An isoleucine on a helix, flanked by alanine and threonine, marks the site where an antibody Fv meets its target, a STAS domain-containing protein from Streptomyces. All structures and effects described here are computed, not measured experimentally.

Target sequence: MSLPSYPLAGRRVIKVYDVIDIGTMARVESELFPLIRDCSARGVVIDLHAPLLTSTGIDLLLAARDLAVRHGLAWSVVARRPAPHRVTAITGTTYALGLCADLKDALRIATPPTGRC

Starting design: VH: QVQLQQSGPGLVKPSQTLSLTCGISGDSIPGSIIFYNWLRQSPSRGLEWLGRTLVSDRPRNDYAVSMKSRITINPDTSRNQFSLQLNSVTPEDTAVYYCARLQFDVDDDHSGLYMVWGRGTLVTVSS VL: QSVLTQPPSASGTPGQRVTISCSGSSSNIGSLGVNWYQQVPGKPPKLLIYYNSNRPSGVSDRFSGSKSGTSASLAISGLQSEDEADYYCEAWDDSLRGIVFGGGTKLTVL

Predicted starting complex, target first:
Amino acid sequence: MSLPSYPLAGRRVIKVYDVIDIGTMARVESELFPLIRDCSARGVVIDLHAPLLTSTGIDLLLAARDLAVRHGLAWSVVARRPAPHRVTAITGTTYALGLCADLKDALRIATPPTGRC
Amino acid sequence: QVQLQQSGPGLVKPSQTLSLTCGISGDSIPGSIIFYNWLRQSPSRGLEWLGRTLVSDRPRNDYAVSMKSRITINPDTSRNQFSLQLNSVTPEDTAVYYCARLQFDVDDDHSGLYMVWGRGTLVTVSS
Amino acid sequence: QSVLTQPPSASGTPGQRVTISCSGSSSNIGSLGVNWYQQVPGKPPKLLIYYNSNRPSGVSDRFSGSKSGTSASLAISGLQSEDEADYYCEAWDDSLRGIVFGGGTKLTVL
């Protein structure tokens, strides 16, 4: 089983519906990381539909970002719900995660801040 | 109910390292966003935040700019505590030191904050 | 100089409504908003208001908070003698990546 994903505007969009927590993190990692590792597009967009974001979720998404950057991929996260935006603001991780409110803004962010694409 | 118990010496000589420990007792709520904080208060500088660590498998630390070169905050989950180390202290580091645990419960409509402070430890830096 | 600016003192008589202001910037109050603390002498600070206007369980509804842009206000209605304390505003600052406090306001109940 793998996360739903599709190509859009030169990116691989990967949809995450589950809250990433202690109970789900291993499965989400096993499905997400191969999609990033094997990505042939110029970048990855995580389309986060989950209603909550936990510290475990932040850790996993940052690890996924690190993997994408190592593979020269552009990176962004779209959070559809208000709670993830509040959590990333509280934890100071908005910039590190590349968090956007919608897909249009995520696609405009072509490269990571470190500039390798 | 969460409670914090502070321990550590009340007197430290200049140039030495200040070490304080904060023990945590009470129930922990899974899935919440939790920070362990250290703060201090003195008549000359008022209430001052020193730093925090995000409780997670990959802790993320934020330190006050003025403290970054001298401060370390270490969680110790096996002992249910966290510590402060402040290197190269001077008499200007004399203050009441507080630990605090902040818990955020965040959903789409609500942001809950639960906050517990330690009782404070007076630390005097003097020869 | 505190990053957040509060008046050093405020006063009122029992039953009155008193407000305490806090002035910050877009990187702190304008970003994540403001928290308010009460400190009675000899005790640690106590959280009164978080995220601009929310009260923790156990805090009287006589305390209320508001924010407008980069400024915030704590209001105390029905002032009582036990409200005599120091009051601090606090915010996370995105550019400093740290928590900042106001200098505190000493409230006297006349």

Numbering is sequential along each chain. Binder residues carry VH or VL, and unprefixed residues, such as that isoleucine, I90, belong to the target. Each variant is built on, and compared with, the best design so far, called the template.

## Variant 1

VH S56D/R58K with VL L32I is expected to weaken the complex greatly. In CDR-H2, VH R58 forms a salt bridge with D66, whereas the shorter lysine pairs with D59. The aspartate at VH 56 hydrogen-bonds to S55 instead of D59, perhaps avoiding a like charge. VL I32 only grazes A89, against which the leucine rests. The whole binder shifts, and no single swap can be blamed.

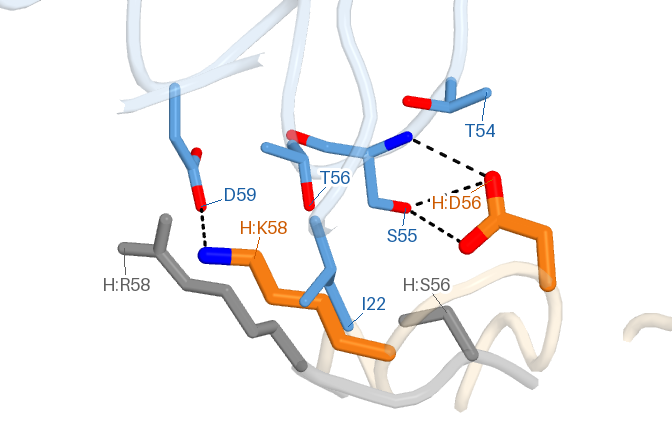
VH S56D/R58K near I22, T54, S55, T56 and D59, with the old binder laid onto the new pose (old side chains gray, new orange, target residues blue). Only one of the repeated predictions is pictured each time, with dashes for its possible hydrogen bonds; some don't hold up in repeat predictions, and the text doesn't count them.

## Variant 2

When VH G31D/V55N and VL Y51P enter the template, predicted binding improves. The CDR-H1 glycine only brushes T54, but aspartate lies against D21, I22 and T54 and hydrogen-bonds to T56 and the I22 backbone, while its own backbone bonds to S55. These contacts plausibly outweigh repulsion from D21. VH 55 stays marginal, and VL 51 loses a faint contact with I90. All three swaps are carried forward.

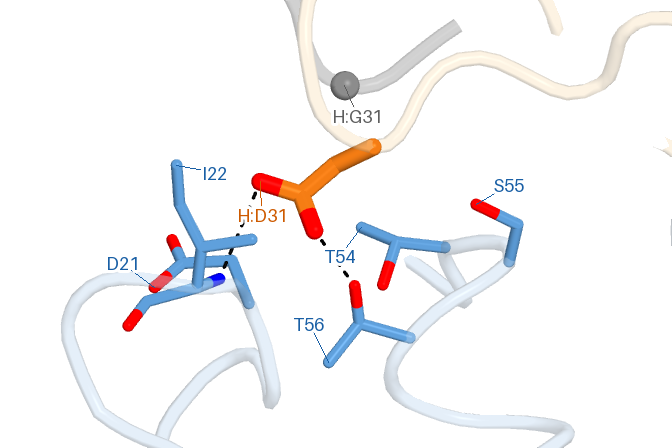
VH G31D beside D21, I22, T54, S55 and T56.

## Variant 3

If the binder takes on VH S111Y, its engagement will likely be enhanced. Serine at this CDR-H3 position hardly reaches R86 or I90. Tyrosine rests on I90, probably burying more of its nonpolar surface, and joins the template.

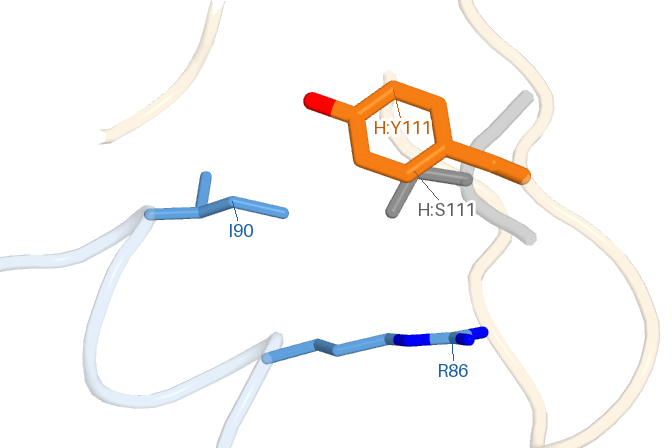
VH S111Y beside R86 and I90.

## Variant 4

For VH R58V/F104H, the computed verdict is a large loss. VH R58 lies along D59 and L62 and pairs with D66, while the short, neutral valine keeps only a trace of contact with D59. At VH 104, histidine still meets I90, though it is more polar than phenylalanine. The lost salt bridge is a likely cause, but either swap may contribute.

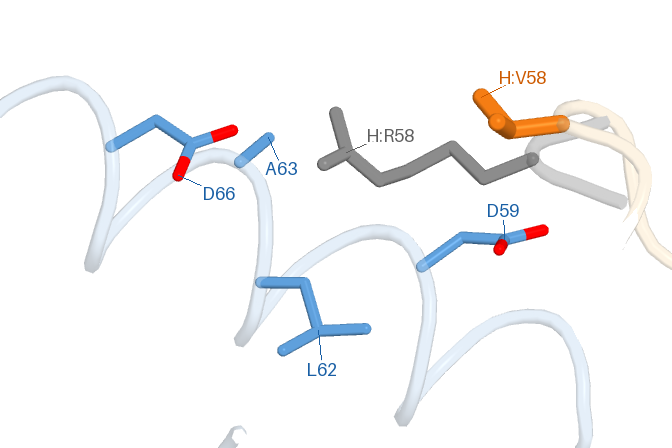
VH R58V with D59, L62, A63 and D66.

## Variant 5

With VH S56R/Y111F and VL L32F, the design is predicted to bind far more weakly than the template. Arginine at VH 56 bonds to S55 and T56, but the hydrogen bonds from VH S56 and the VH D57 backbone to D59 disappear. VH F111 still covers I90, whereas VL F32 leaves A89. The bulkier residues at VH 56 and VL 32 may fit poorly, though neither is tested alone.

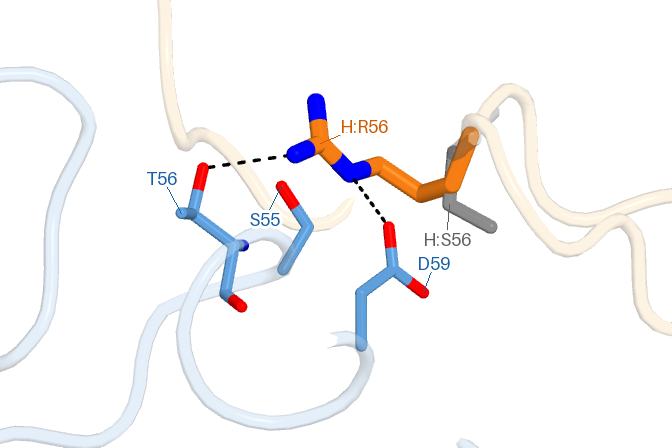
VH S56R with S55, T56 and D59.

## Variant 6

VH F35L/S56T is expected to strengthen the complex. Threonine gives up the serine's hydrogen bond to D59 and, with its extra methyl group, nestles against S55, I58 and D59. The VH R58 backbone now bonds to D59. Leucine at VH 35 loses most of the phenylalanine's contact with I90 and T91, while VH L54 gains contact with T91. A snugger CDR-H2 may explain the gain, but the credit is shared and both swaps are kept.

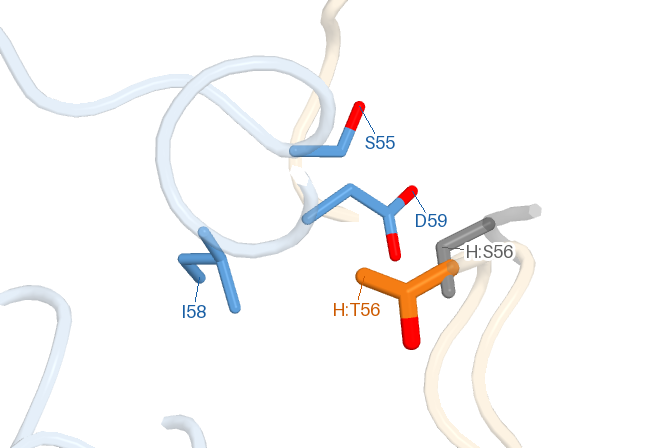
VH S56T with S55, I58 and D59.

## Variant 7

When VH D31G returns glycine to the template, predicted binding declines. The backbone bonds to S55 survive, but the contacts with D21, I22, T54 and T56 go. This isolated reversal indicates that the aspartate itself contributes, and it stays.

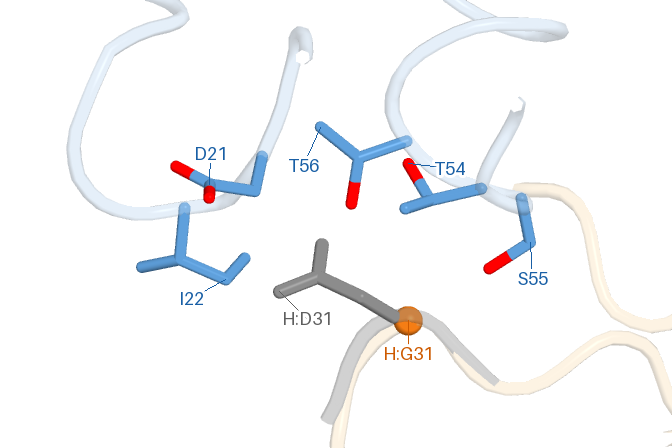
VH D31G beside D21, I22, T54, S55 and T56.

## Variant 8

If the binder takes on VH Y111E, its engagement will likely be impaired. Glutamate trades the ring's contact with I90 for a salt bridge to R86, and VH F104 replaces VH V106 against R86 and V87. A charge pair here appears to be worth less than covering the isoleucine.

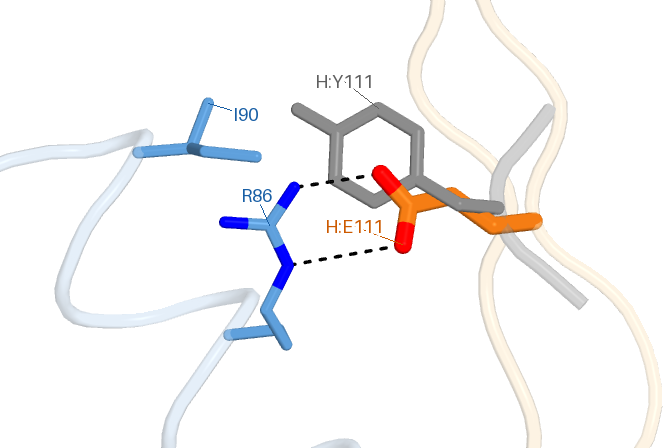
VH Y111E beside R86 and I90.

## Variant 9

For VH I33V, the modelled result is a large loss. Valine, one carbon smaller, still meets T54 and V87 but no longer reaches S55. Elsewhere, VH V106 leaves R86 and V87, and the VH R58 backbone loses its bond to D59. The isoleucine seems to fill the space between two target helices in a way that also seats the neighbouring binder loops.

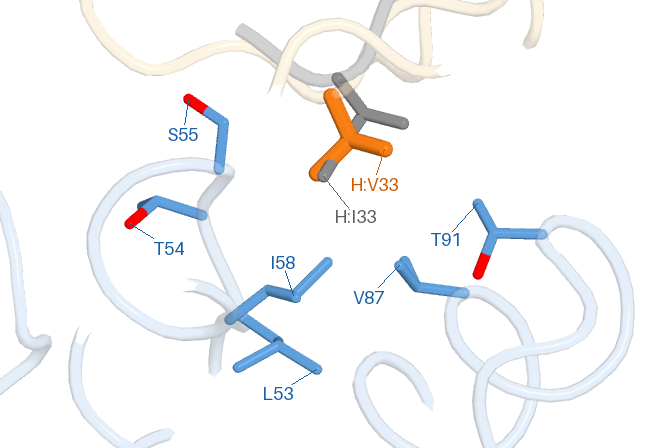
VH I33V among L53, T54, S55, I58, V87 and T91.

## Variant 10

The binder with VH S32G/N55L/V106R is predicted to be much weaker than the template. VH V106 sits against R86 and V87, but arginine pairs with D21 instead, possibly steered away by the positive charge of R86. The pose moves, and VH D31 loses its hold on T54 and S55. VH G32 retains a backbone bond to S55, while VH L55 makes no lasting contact. The arginine is a plausible cause, though not an isolated one.

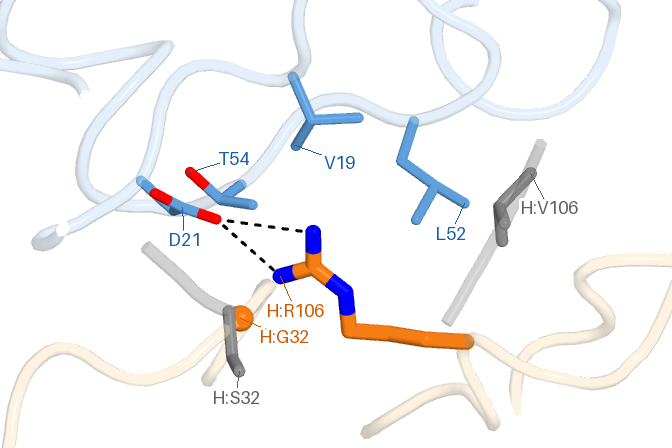
VH S32G/V106R near V19, D21, L52 and T54, with the old binder laid onto the new pose.

## Variant 11

VH D31E/I33D is expected to weaken the complex severely. Glutamate keeps the charge at VH 31 yet sustains none of the aspartate's contacts. VH D33 hydrogen-bonds to S55 but abandons V87. Extra length at the first position, a charge in the partly nonpolar space at the second, or both could be responsible.

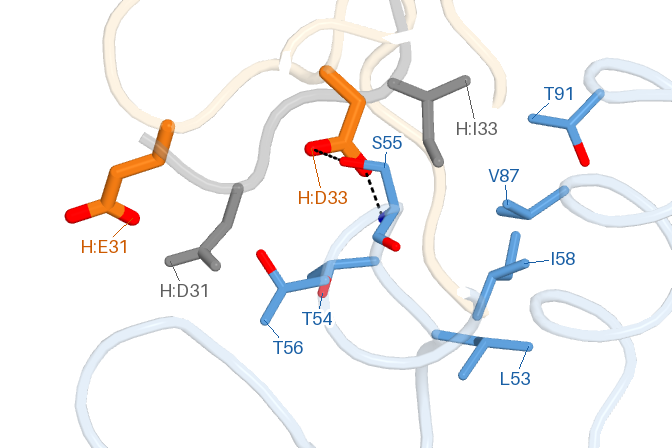
VH D31E/I33D among L53, T54, S55, T56, I58, V87 and T91.

## Variant 12

When VH R52F/D108F/H110D is introduced, predicted binding declines sharply. In the template, VH R52 bonds to the I90 backbone, VH D108 pairs with R81 and bonds to the A83 backbone, and VH H110 has no stable partner. Phenylalanine can make none of these polar links. The variant cannot be placed reliably on the target, so its new contacts are unknown.

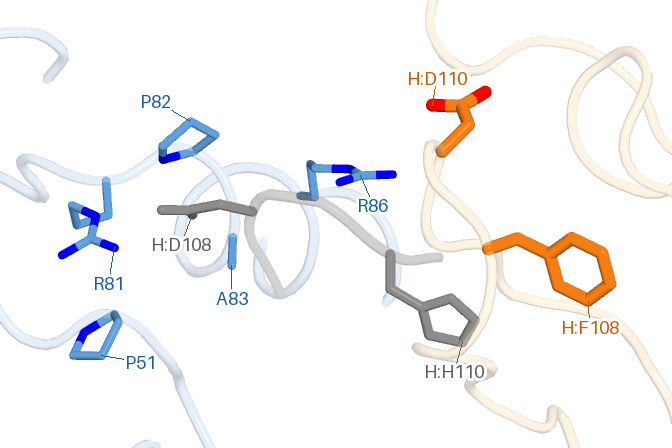
VH D108F/H110D laid onto the template's pose, near P51, R81, P82, A83 and R86.

## Variant 13

If the binder takes on VH D31R/S32A/V106I, its engagement will likely be greatly impaired. Arginine at VH 31 makes a salt bridge with D21 but forfeits the hydrogen bonds to I22, S55 and T56. VH 32 also loses its bond to S55, while VH I106 keeps the valine's contacts and adds A83. Matching the charge of D21 apparently fails to repay the lost bonds, although the swaps act together.

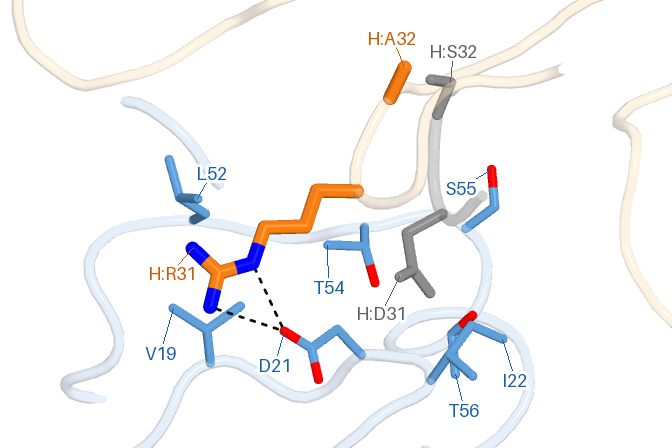
VH D31R/S32A near V19, D21, I22, L52, T54, S55 and T56.

## Variant 14

For VH S32A alone, the computed verdict is roughly neutral. This position bonds to S55 through its backbone, which alanine does too. The serine hydroxyl thus seems dispensable, and this swap by itself is unlikely to explain the previous loss. The template keeps serine.

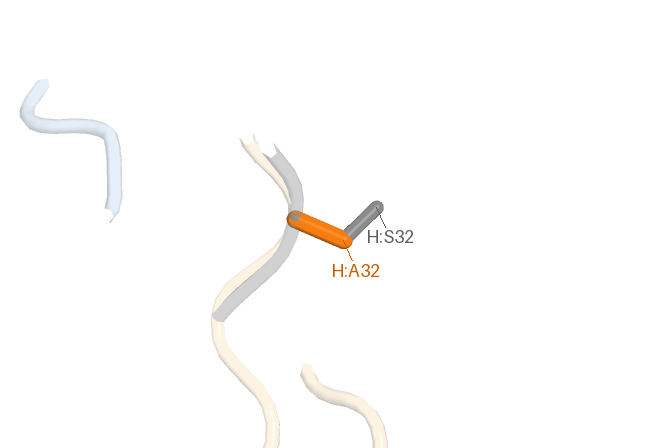
VH S32A, with no target residue near enough to be drawn.

## Variant 15

The binder with VH R52F alone is predicted to be far weaker than the template. Phenylalanine cannot donate the arginine's hydrogen bond to the I90 backbone, and again no trustworthy pose emerges. This swap could suffice to explain variant 12, leaving the importance of VH D108 unsettled. One lost bond does not fully account for so large an effect.

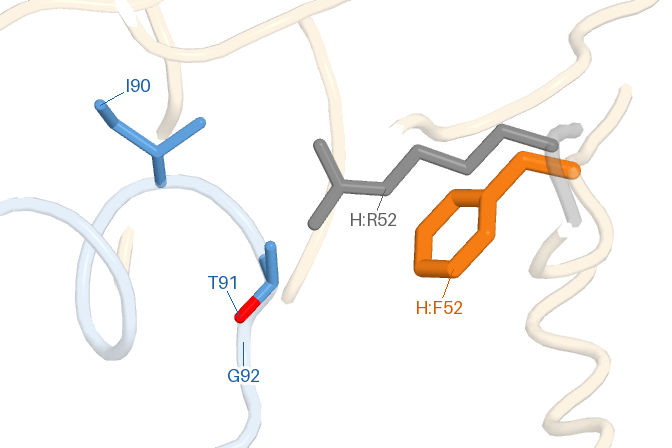
VH R52F laid onto the template's pose, near I90, T91 and G92.

## The resulting design

The best design is variant 6, which carries VH G31D/F35L/V55N/S56T/S111Y and VL Y51P. It is predicted to bind far better than the start, and its interface is modelled with confidence.

Final design: VH: QVQLQQSGPGLVKPSQTLSLTCGISGDSIPDSIILYNWLRQSPSRGLEWLGRTLNTDRPRNDYAVSMKSRITINPDTSRNQFSLQLNSVTPEDTAVYYCARLQFDVDDDHYGLYMVWGRGTLVTVSS VL: QSVLTQPPSASGTPGQRVTISCSGSSSNIGSLGVNWYQQVPGKPPKLLIYPNSNRPSGVSDRFSGSKSGTSASLAISGLQSEDEADYYCEAWDDSLRGIVFGGGTKLTVL

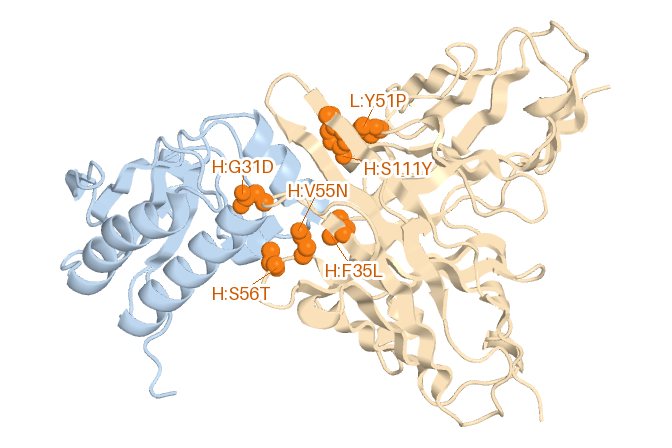
The whole final complex, with the target pale blue, the binder pale orange and side chains that differ from the start as orange spheres.

The predictions favor an interface carried mainly by VH. Around T54, S55 and T56, they favor aspartate at VH 31 for its hydrogen bonds and the full bulk of isoleucine at VH 33. At I90, they favor arginine at VH 52 to bond the backbone and an aromatic ring at VH 111 to cover the side chain. With less certainty, because the evidence comes from combined swaps, they favor a small, neutral threonine at VH 56, an arginine at VH 58 that reaches D66, and nonpolar residues at VH 104 and VH 106. VH 32 works through its backbone and tolerates alanine.

The predictions argue against trimming VH I33, making VH 52 aromatic, or trading close packing and hydrogen bonds for a new salt bridge. The charge pairs introduced with D21, D59 and R86 all come with weaker predicted binding.